The target is a putative HesB-like domain-containing protein from Bacillales. Its binding site spans several strands, the adjoining loops and part of a helix.

Target sequence: MNLTIEGKNYLMQVMEGQAPKLLRFYGTEGCCGVNVQVEIAEPTMQDTVQLVDGLEIAIQDQVIPILKDVTIHAEEEDGQMGLVLQGYSPTSC

The starting design is a 93-residue minibinder: HRLRRRARRALRLLIRVLRRPRSKRARRYLREARRLVRDDPRAREMADNAEETWRRLRAGEEVDAVQLPYGPDHAFIMMFGEGLLEEAEEEDQ

Predicted structure:
């Protein structure tokens, strides 16, 4: 898992004051497999905390393989910043 | 492609809905976004996610993030947190 410069800068802003909560990736059951979801929460016992370019990120063990080569980027749409997961394709059907 | 341009226009409308979920314009923007993506299954998922999140926000629920997929290789993740939406509230009142 990687961060762009834009992704890191935005995540630093998003995560300001959130400790002990982390950006957390987890899976939910979909009709065609596991869908990756995002929240801000304390890690669970089913999570691995990874250090990505100086940022702690909680990743539920079941979605680690899905996110292995994903890059976290950020962009602006209509005046709203958001995260972009580059290299993620959520449909497996 | 033309479908990607329609999906991106719909994304912008849905961001406006989610930034101001109690706005008098929100239902109109949601209808227009759904019209734009009627024939695009991935972008219909974006509209479904946005409408569900919109209803939760209006009910007073806390939401951390929503995935807004708008292409086979792209998903915009809008984050909801303290300070992340304050600037937008001032412009649409």
């Amino acid at each position: 898992m990687n961060l762009t410069i834009e992704g890191k800068n935005y995540l630093m802003q998003v995560m300001e004051g959130q400790a002990p909560k982390l950006l957390r990736f987890y899976g939910t059951e979909g009709c065609c497999g596991v869908n990756v979801q995002v929240e801000i929460a304390e890690p669970t016992m089913q999570d691995t905390v990874q250090l990505v370019d100086g940022l702690e990120i909680a990743i539920q063990d079941q979605v680690i393989p899905i996110l292995k080569d994903v890059t976290i980027h950020a962009e602006e749409e209509d005046g709203q910043m958001g995260l972009v997961l580059q290299g993620y394709s959520p449909t497996s059907c | 492609h033309r479908l990607r341009r329609r999906a991106r226009r719909a994304l912008r409308l849905l961001i406006r809905v989610l930034r101001r979920p109690r706005s008098k314009r929100a239902r109109r923007y949601l209808r227009e976004a759904r019209r734009l993506v009627r024939d695009d299954p991935r972008a219909r998922e974006m509209a479904d996610n946005a409408e569900e999140t919109w209803r939760r926000l209006r009910a007073g629920e806390e939401v951390d993030a929503v995935q807004l997929p708008y292409g086979p290789d792209h998903a915009f993740i809008m984050m909801f947190g303290e300070g992340l939406l304050e600037e937008a509230e001032e412009e649409d009142q």

Every structure and binding outcome here is computed; nothing comes from measurement. Each design makes replacements in the incumbent, the best binder so far. Residues belong to the binder unless identified as the target's.

## Design 1

What follows from R16D and L85Y? Arg16, in the first helix, forms a salt bridge with target Asp78, while loop residue Leu85 has no steady contact.

Prediction: Computed binding goes down sharply, and the pose shifts. Asp16 lies near target Asp78, and Tyr85 finds no lasting partner. Charge repulsion is a likely cause, though the two replacements are not separated.

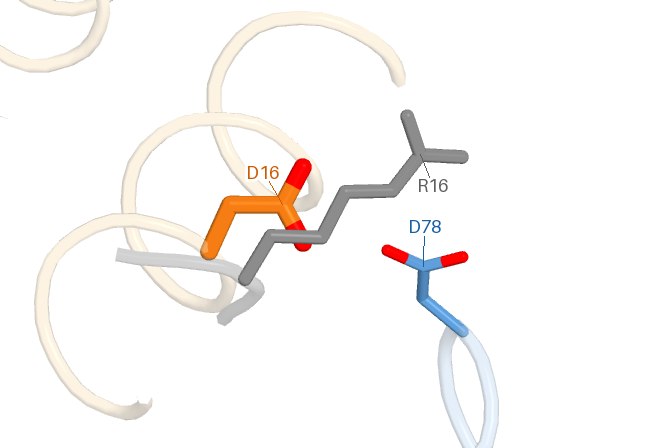
R16D beside target Asp78, with the old side chain gray, the new one orange and target residues blue. The close-ups each come from a single predicted structure, whose polar contacts are dashed; the text goes by what most predictions agree on, which may be fewer bonds.

## Design 2

Arg8, in the first helix, forms a salt bridge with target Glu77, and Ala65, in the first strand, rests against target Val38. What do R8V and A65F do?

Prediction: The modelled interface deteriorates. Val8 hardly reaches target Glu77. Phe65 touches target Val38 and Glu39, but neighbouring Asp64 loses its contacts. The added bulk may not repay the lost polar interactions.

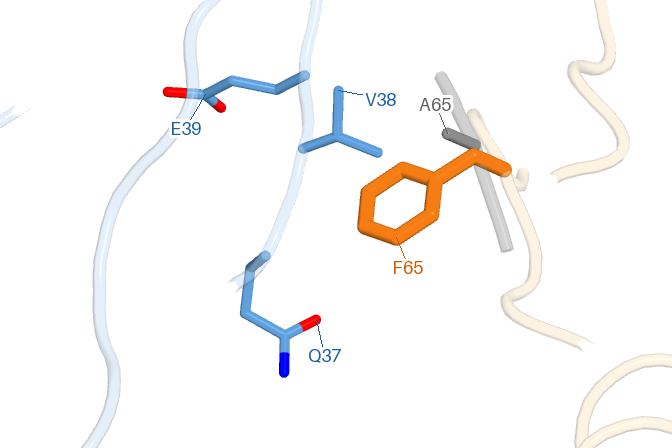
A65F with target Gln37, Val38 and Glu39.

## Design 3

Loop residue Asp64 hydrogen-bonds to the backbone of target Ile40 and lies against the like-charged target Glu39. Met78, in the second strand, touches target Gln80. How do D64R and M78R fare?

Prediction: Computed binding goes down. Arg78 adds a hydrogen bond to target Gln80, but Arg64 only grazes target Glu39, and His74 and Phe76 lose packing. These losses, including the backbone bond, may outweigh any relief of repulsion.

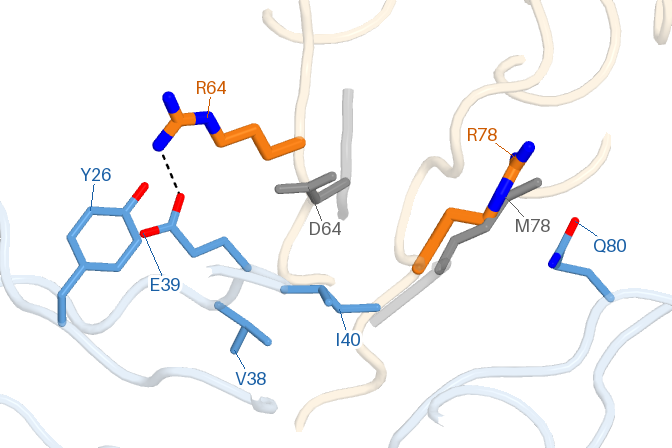
D64R and M78R with target Tyr26, Val38, Glu39, Ile40 and Gln80.

## Design 4

Phe76, in the second strand, lies against target Glu77, Gln80, Met81 and Gly82, while loop residue Leu84 meets target Val14. What happens with F76H and L84I?

Prediction: The pair lowers computed binding. His76 keeps only target Gly82, and Ile84 switches to target Gln80. The smaller, more polar ring probably covers this surface less well.

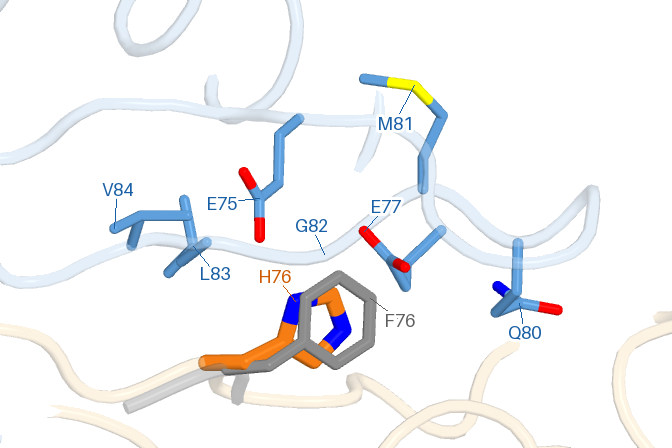
F76H with target Glu75, Glu77 and Gln80 through Val84.

## Design 5

What if the same positions receive F76N and L84Y, replacing the ring beside target Gly82 and the leucine on target Val14?

Prediction: The modelled interface deteriorates greatly. Asn76 merely brushes target Leu83 and Val84, and Tyr84 has no stable contact. Both designs suggest a need for phenylalanine's broad nonpolar face, although both also remove Leu84.

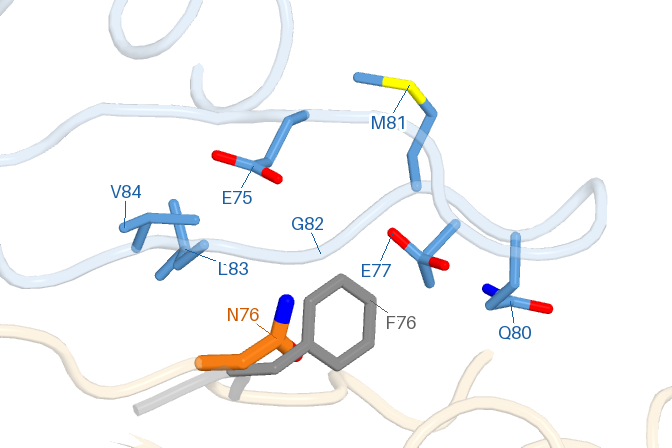
F76N with target Glu75, Glu77 and Gln80 through Val84.

## Design 6

Arg16 pairs with target Asp78, and Met78 leans on target Gln80. What is the effect of R16Y with M78S?

Prediction: There is a large fall in computed binding. Tyr16 makes no steady contact, Ser78 scarcely reaches target Gln80, and Asp64 loses its bond to target Ile40. Lost charge pairing and reduced packing may both contribute.

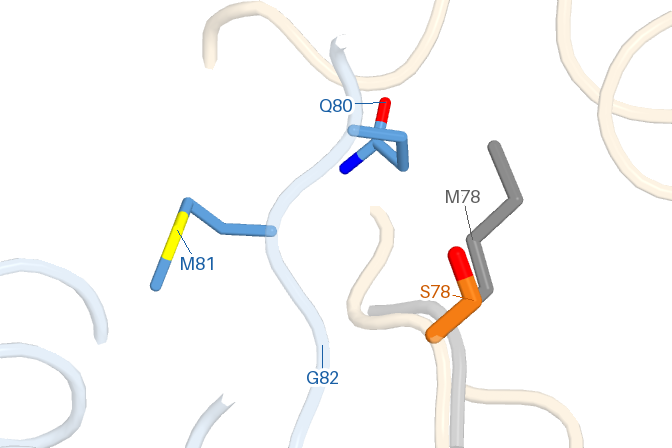
M78S with target Gln80, Met81 and Gly82.

## Design 7

Arg19, in the first helix, hydrogen-bonds to the backbone of target Asp78. What does R19F do alone?

Prediction: Computed binding goes down steeply. The binder cannot be placed reliably, so its new contacts are unknown. Phenylalanine lacks both the charge and the hydrogen-bond donors that plausibly suit this acidic target loop.

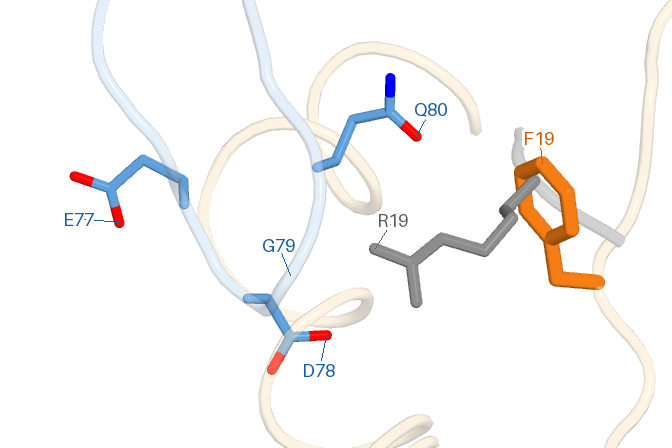
R19F laid onto the incumbent's pose, with target Glu77, Asp78, Gly79 and Gln80.

## Design 8

In the first helix, Arg8 pairs with target Glu77, and Ile15 sits against target Glu77 and Gln80. How does the binder respond to R8P and I15Y?

Prediction: Its modelled interface deteriorates. Tyr15 keeps the same partners, but Pro8 has none, and Leu11 and Phef76 lose touch with target Glu77. Proline removes a salt bridge and may also distort the helix.

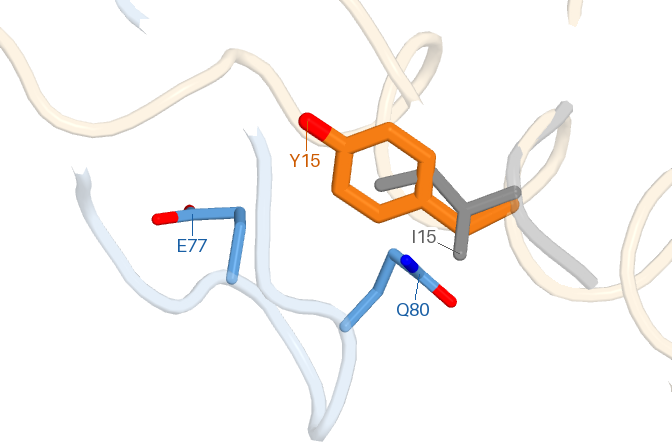
I15Y with target Glu77 and Gln80.

## Design 9

What does I15E do on its own, where isoleucine contacts target Glu77 and Gln80?

Prediction: Computed binding goes down. Glu15 retains that packing but sits near target Asp78, and Arg12 loses its salt bridge to target Glu77. An extra negative charge probably unsettles the nearby charge pairing.

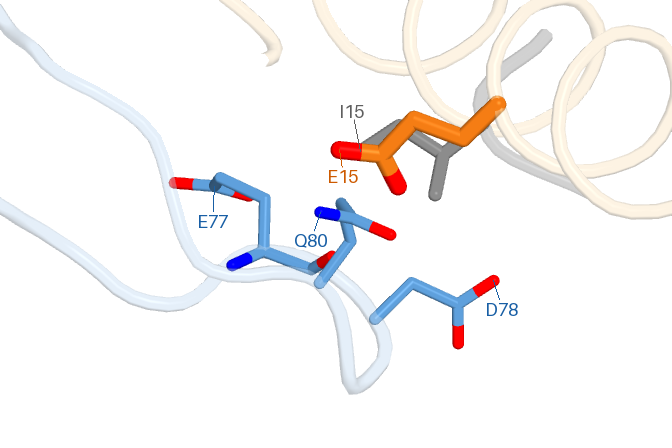
I15E with target Glu77, Asp78 and Gln80.

## Design 10

Arg12, in the first helix, forms a salt bridge with target Glu77 and touches target Asp78. Asp64 bonds to the backbone of target Ile40. What comes of R12E and D64E?

Prediction: The result is a poorer modelled interface. Glu12 faces the negative charges of target Glu77 and Asp78, while Glu64 keeps the backbone bond and stays near target Glu39. The charge reversal seems the likelier cause, but it is not tested alone.

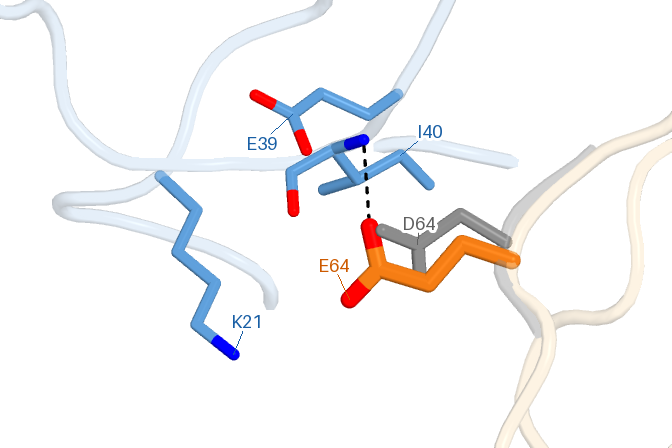
D64E with target Lys21, Glu39 and Ile40.

## Design 11

How does R19N fare, putting a short amide where arginine bonds to the backbone of target Asp78?

Prediction: Computed binding drops. Asn19 bonds to target Gln80 instead, and Phe76 loses contact with target Gln80 and Met81. Together with R19F, this suggests that polarity only partly substitutes for arginine's reach and charge.

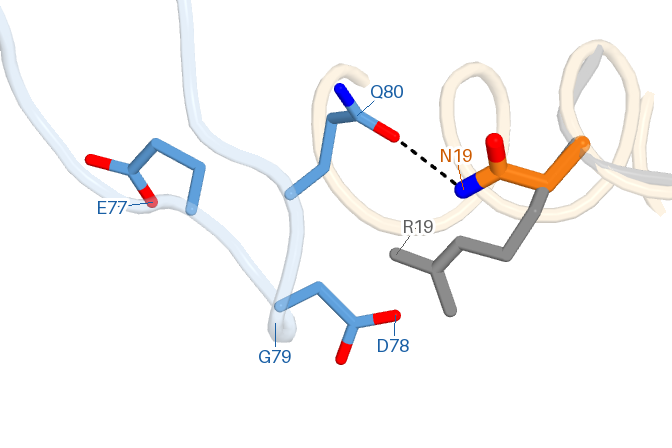
R19N with target Glu77, Asp78, Gly79 and Gln80.

## Design 12

Leu11, in the first helix, rests against target Glu77. What happens when L11K puts a positive charge there?

Prediction: Computed binding goes down markedly, and no dependable pose emerges. There are thus no new contacts to explain the result, but a nearby acid evidently does not guarantee that lysine will fit.

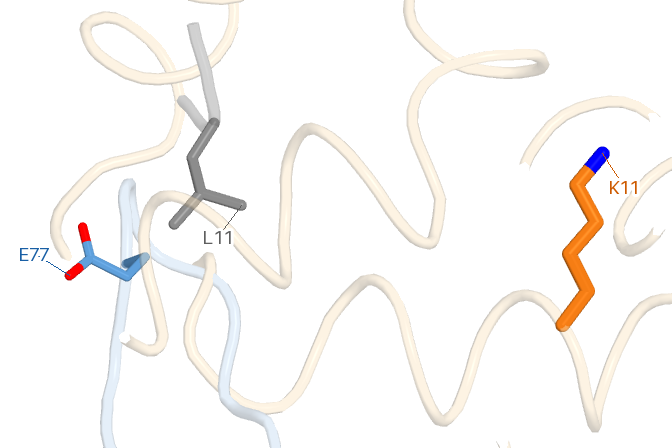
L11K laid onto the incumbent's pose, with target Glu77.

## Design 13

Loop residue Glu86 has no steady contact with the target. What does E86G change?

Prediction: The modelled interface improves, and this design becomes the incumbent. The Gly86 backbone hydrogen-bonds to target Gln80. Arg19 gains a salt bridge to target Asp78, and Gln67 and Tyr70 bond to target Tyr88 and Glu75 respectively, though the second strand loses some packing. Glycine's flexibility, or the removal of a negative charge, may let the binder settle differently.

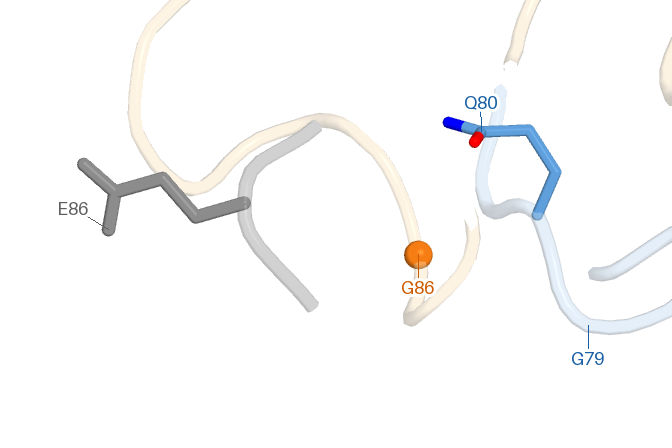
E86G with target Gly79 and Gln80, the old binder laid onto the new pose.

## Design 14

In the incumbent's second strand, Met78 touches target Gln80, and Met79 touches target Val14 and Ile40. What do M78L and M79L bring?

Prediction: The modelled interface deteriorates severely. Leu78 keeps its partner, while Leu79 trades target Ile40 for target Leu83. Arg19's salt bridge disappears, as do the bonds from Asp64 to target Ile40 and Gln67 to target Tyr88. Branched leucine may fit less readily than flexible methionine at either position.

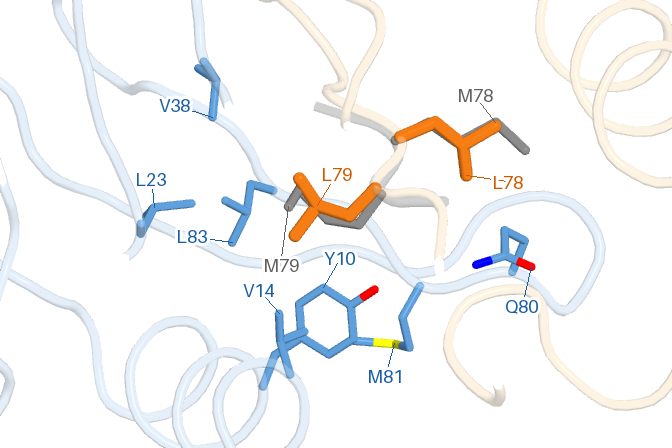
M78L and M79L with target Tyr10, Val14, Leu23, Val38, Gln80, Met81 and Leu83.

## Design 15

Gln67, in the first strand, hydrogen-bonds to target Tyr88 and the backbone of target Val36. Ala75, in the second, touches target Leu85 and Tyr88, pairing backbones with the former. What follows from Q67M and A75S?

Prediction: Computed binding goes up, and both replacements join E86G in the incumbent. Met67 nestles against target Phe25, Val36, Gln37, Val38 and Leu85. Ser75 keeps the backbone pairing, and Pro69 meets target Pro90. Methionine plausibly suits this largely nonpolar patch, although serine's share is unknown.

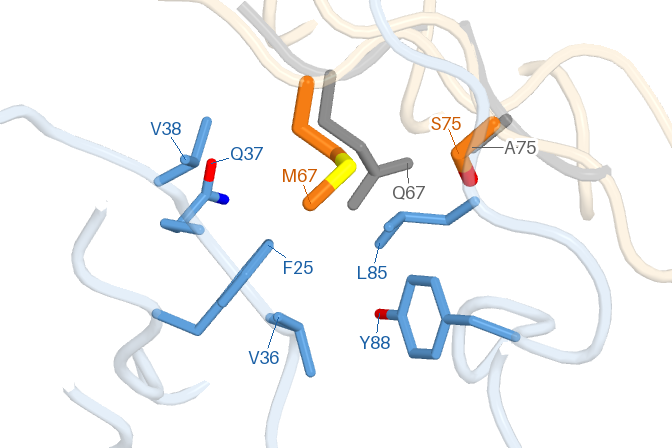
Q67M and A75S with target Phe25, Val36, Gln37, Val38, Leu85 and Tyr88.

## Design 16

Glu45, in the third helix, contacts target Asn35 and Pro90. His74, in the second strand, now only skims target Val84, Leu85, Gln86 and Tyr88. How do E45M and H74K fare?

Prediction: The modelled interface improves, so both are carried forward. Met45 lies against target Pro90 and Ser92, and Lys74 pairs backbones with target Tyr88, while Met67 loses target Phe25. Nonpolar packing on the proline and better strand alignment could each contribute.

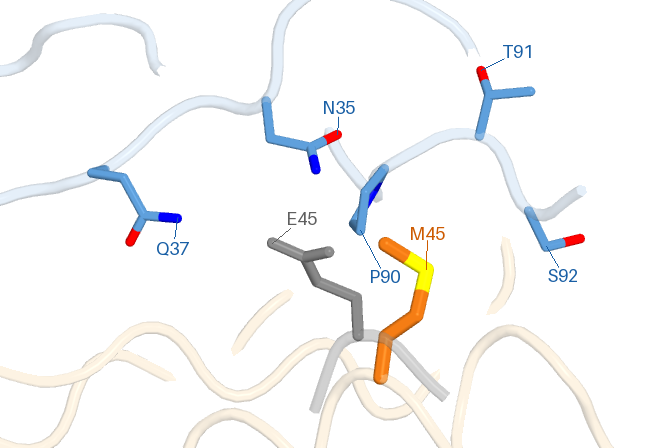
E45M with target Asn35, Gln37, Pro90, Thr91 and Ser92.

## Design 17

Asp64 touches target Glu39 and Ile40 and bonds to the latter's backbone. Met67 covers target Val36, Gln37, Val38 and Leu85. What is the effect of D64E and M67Y?

Prediction: Computed binding goes down a long way, and the incumbent stays. Glu64 retains only packing against target Ile40, while Tyr67 leaves the patch for target Tyr88. The rigid ring may not fit where methionine does, though D64E could share responsibility.

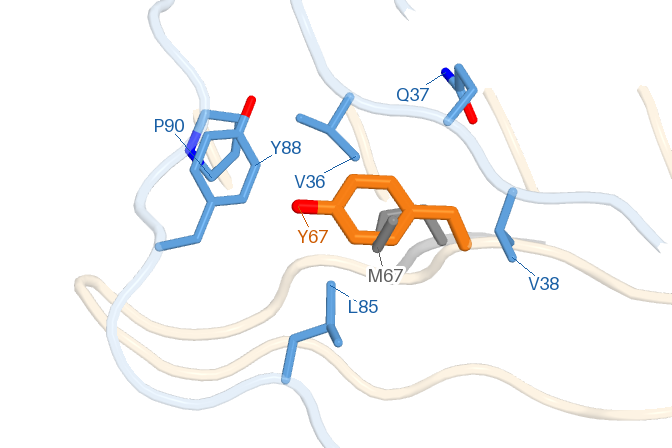
M67Y with target Val36, Gln37, Val38, Leu85, Tyr88 and Pro90.

## What the predictions favor

The best overall is design 16, carrying E45M, Q67M, H74K, A75S and E86G. Its interface is confidently predicted, and its computed binding is far above that of the start.

Final sequence: HRLRRRARRALRLLIRVLRRPRSKRARRYLREARRLVRDDPRARMMADNAEETWRRLRAGEEVDAVMLPYGPDKSFIMMFGEGLLGEAEEEDQ

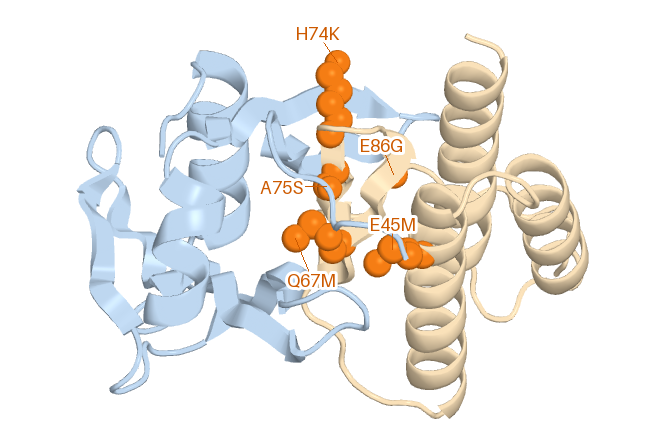
The final complex, with the target pale blue, the binder pale orange and side chains that differ from the start as orange spheres.

The predictions favor a positively charged helix facing target Glu75, Glu77 and Asp78. Arg8, Arg12, Arg16 and Arg19 supply the salt bridges, with nonpolar Leu11 and Ile15 packed between them.

They also favor backbone pairing from binder residues 73, 74, 75 and 77 to the target stretch between Leu83 and Tyr88. Around it sit hydrophobic side chains: aromatic Phe76, aliphatic Ile77 and Leu84, and flexible Met78 and Met79. Methionine also appears to suit position 67, on target Val36, Val38 and Leu85, and position 45, on target Pro90, though each arrives with a second replacement. In the loops, the preferred residues are a short Asp64 bonding to the backbone of target Ile40 and a flexible Gly86 beside target Gln80.

The predictions argue against acids on the first helix's contact face, removal of its arginines, and lysine at position 11. With less certainty, because the replacements come in pairs, they also disfavor smaller polar residues at 76, tyrosine at 67, and leucines at 78 and 79.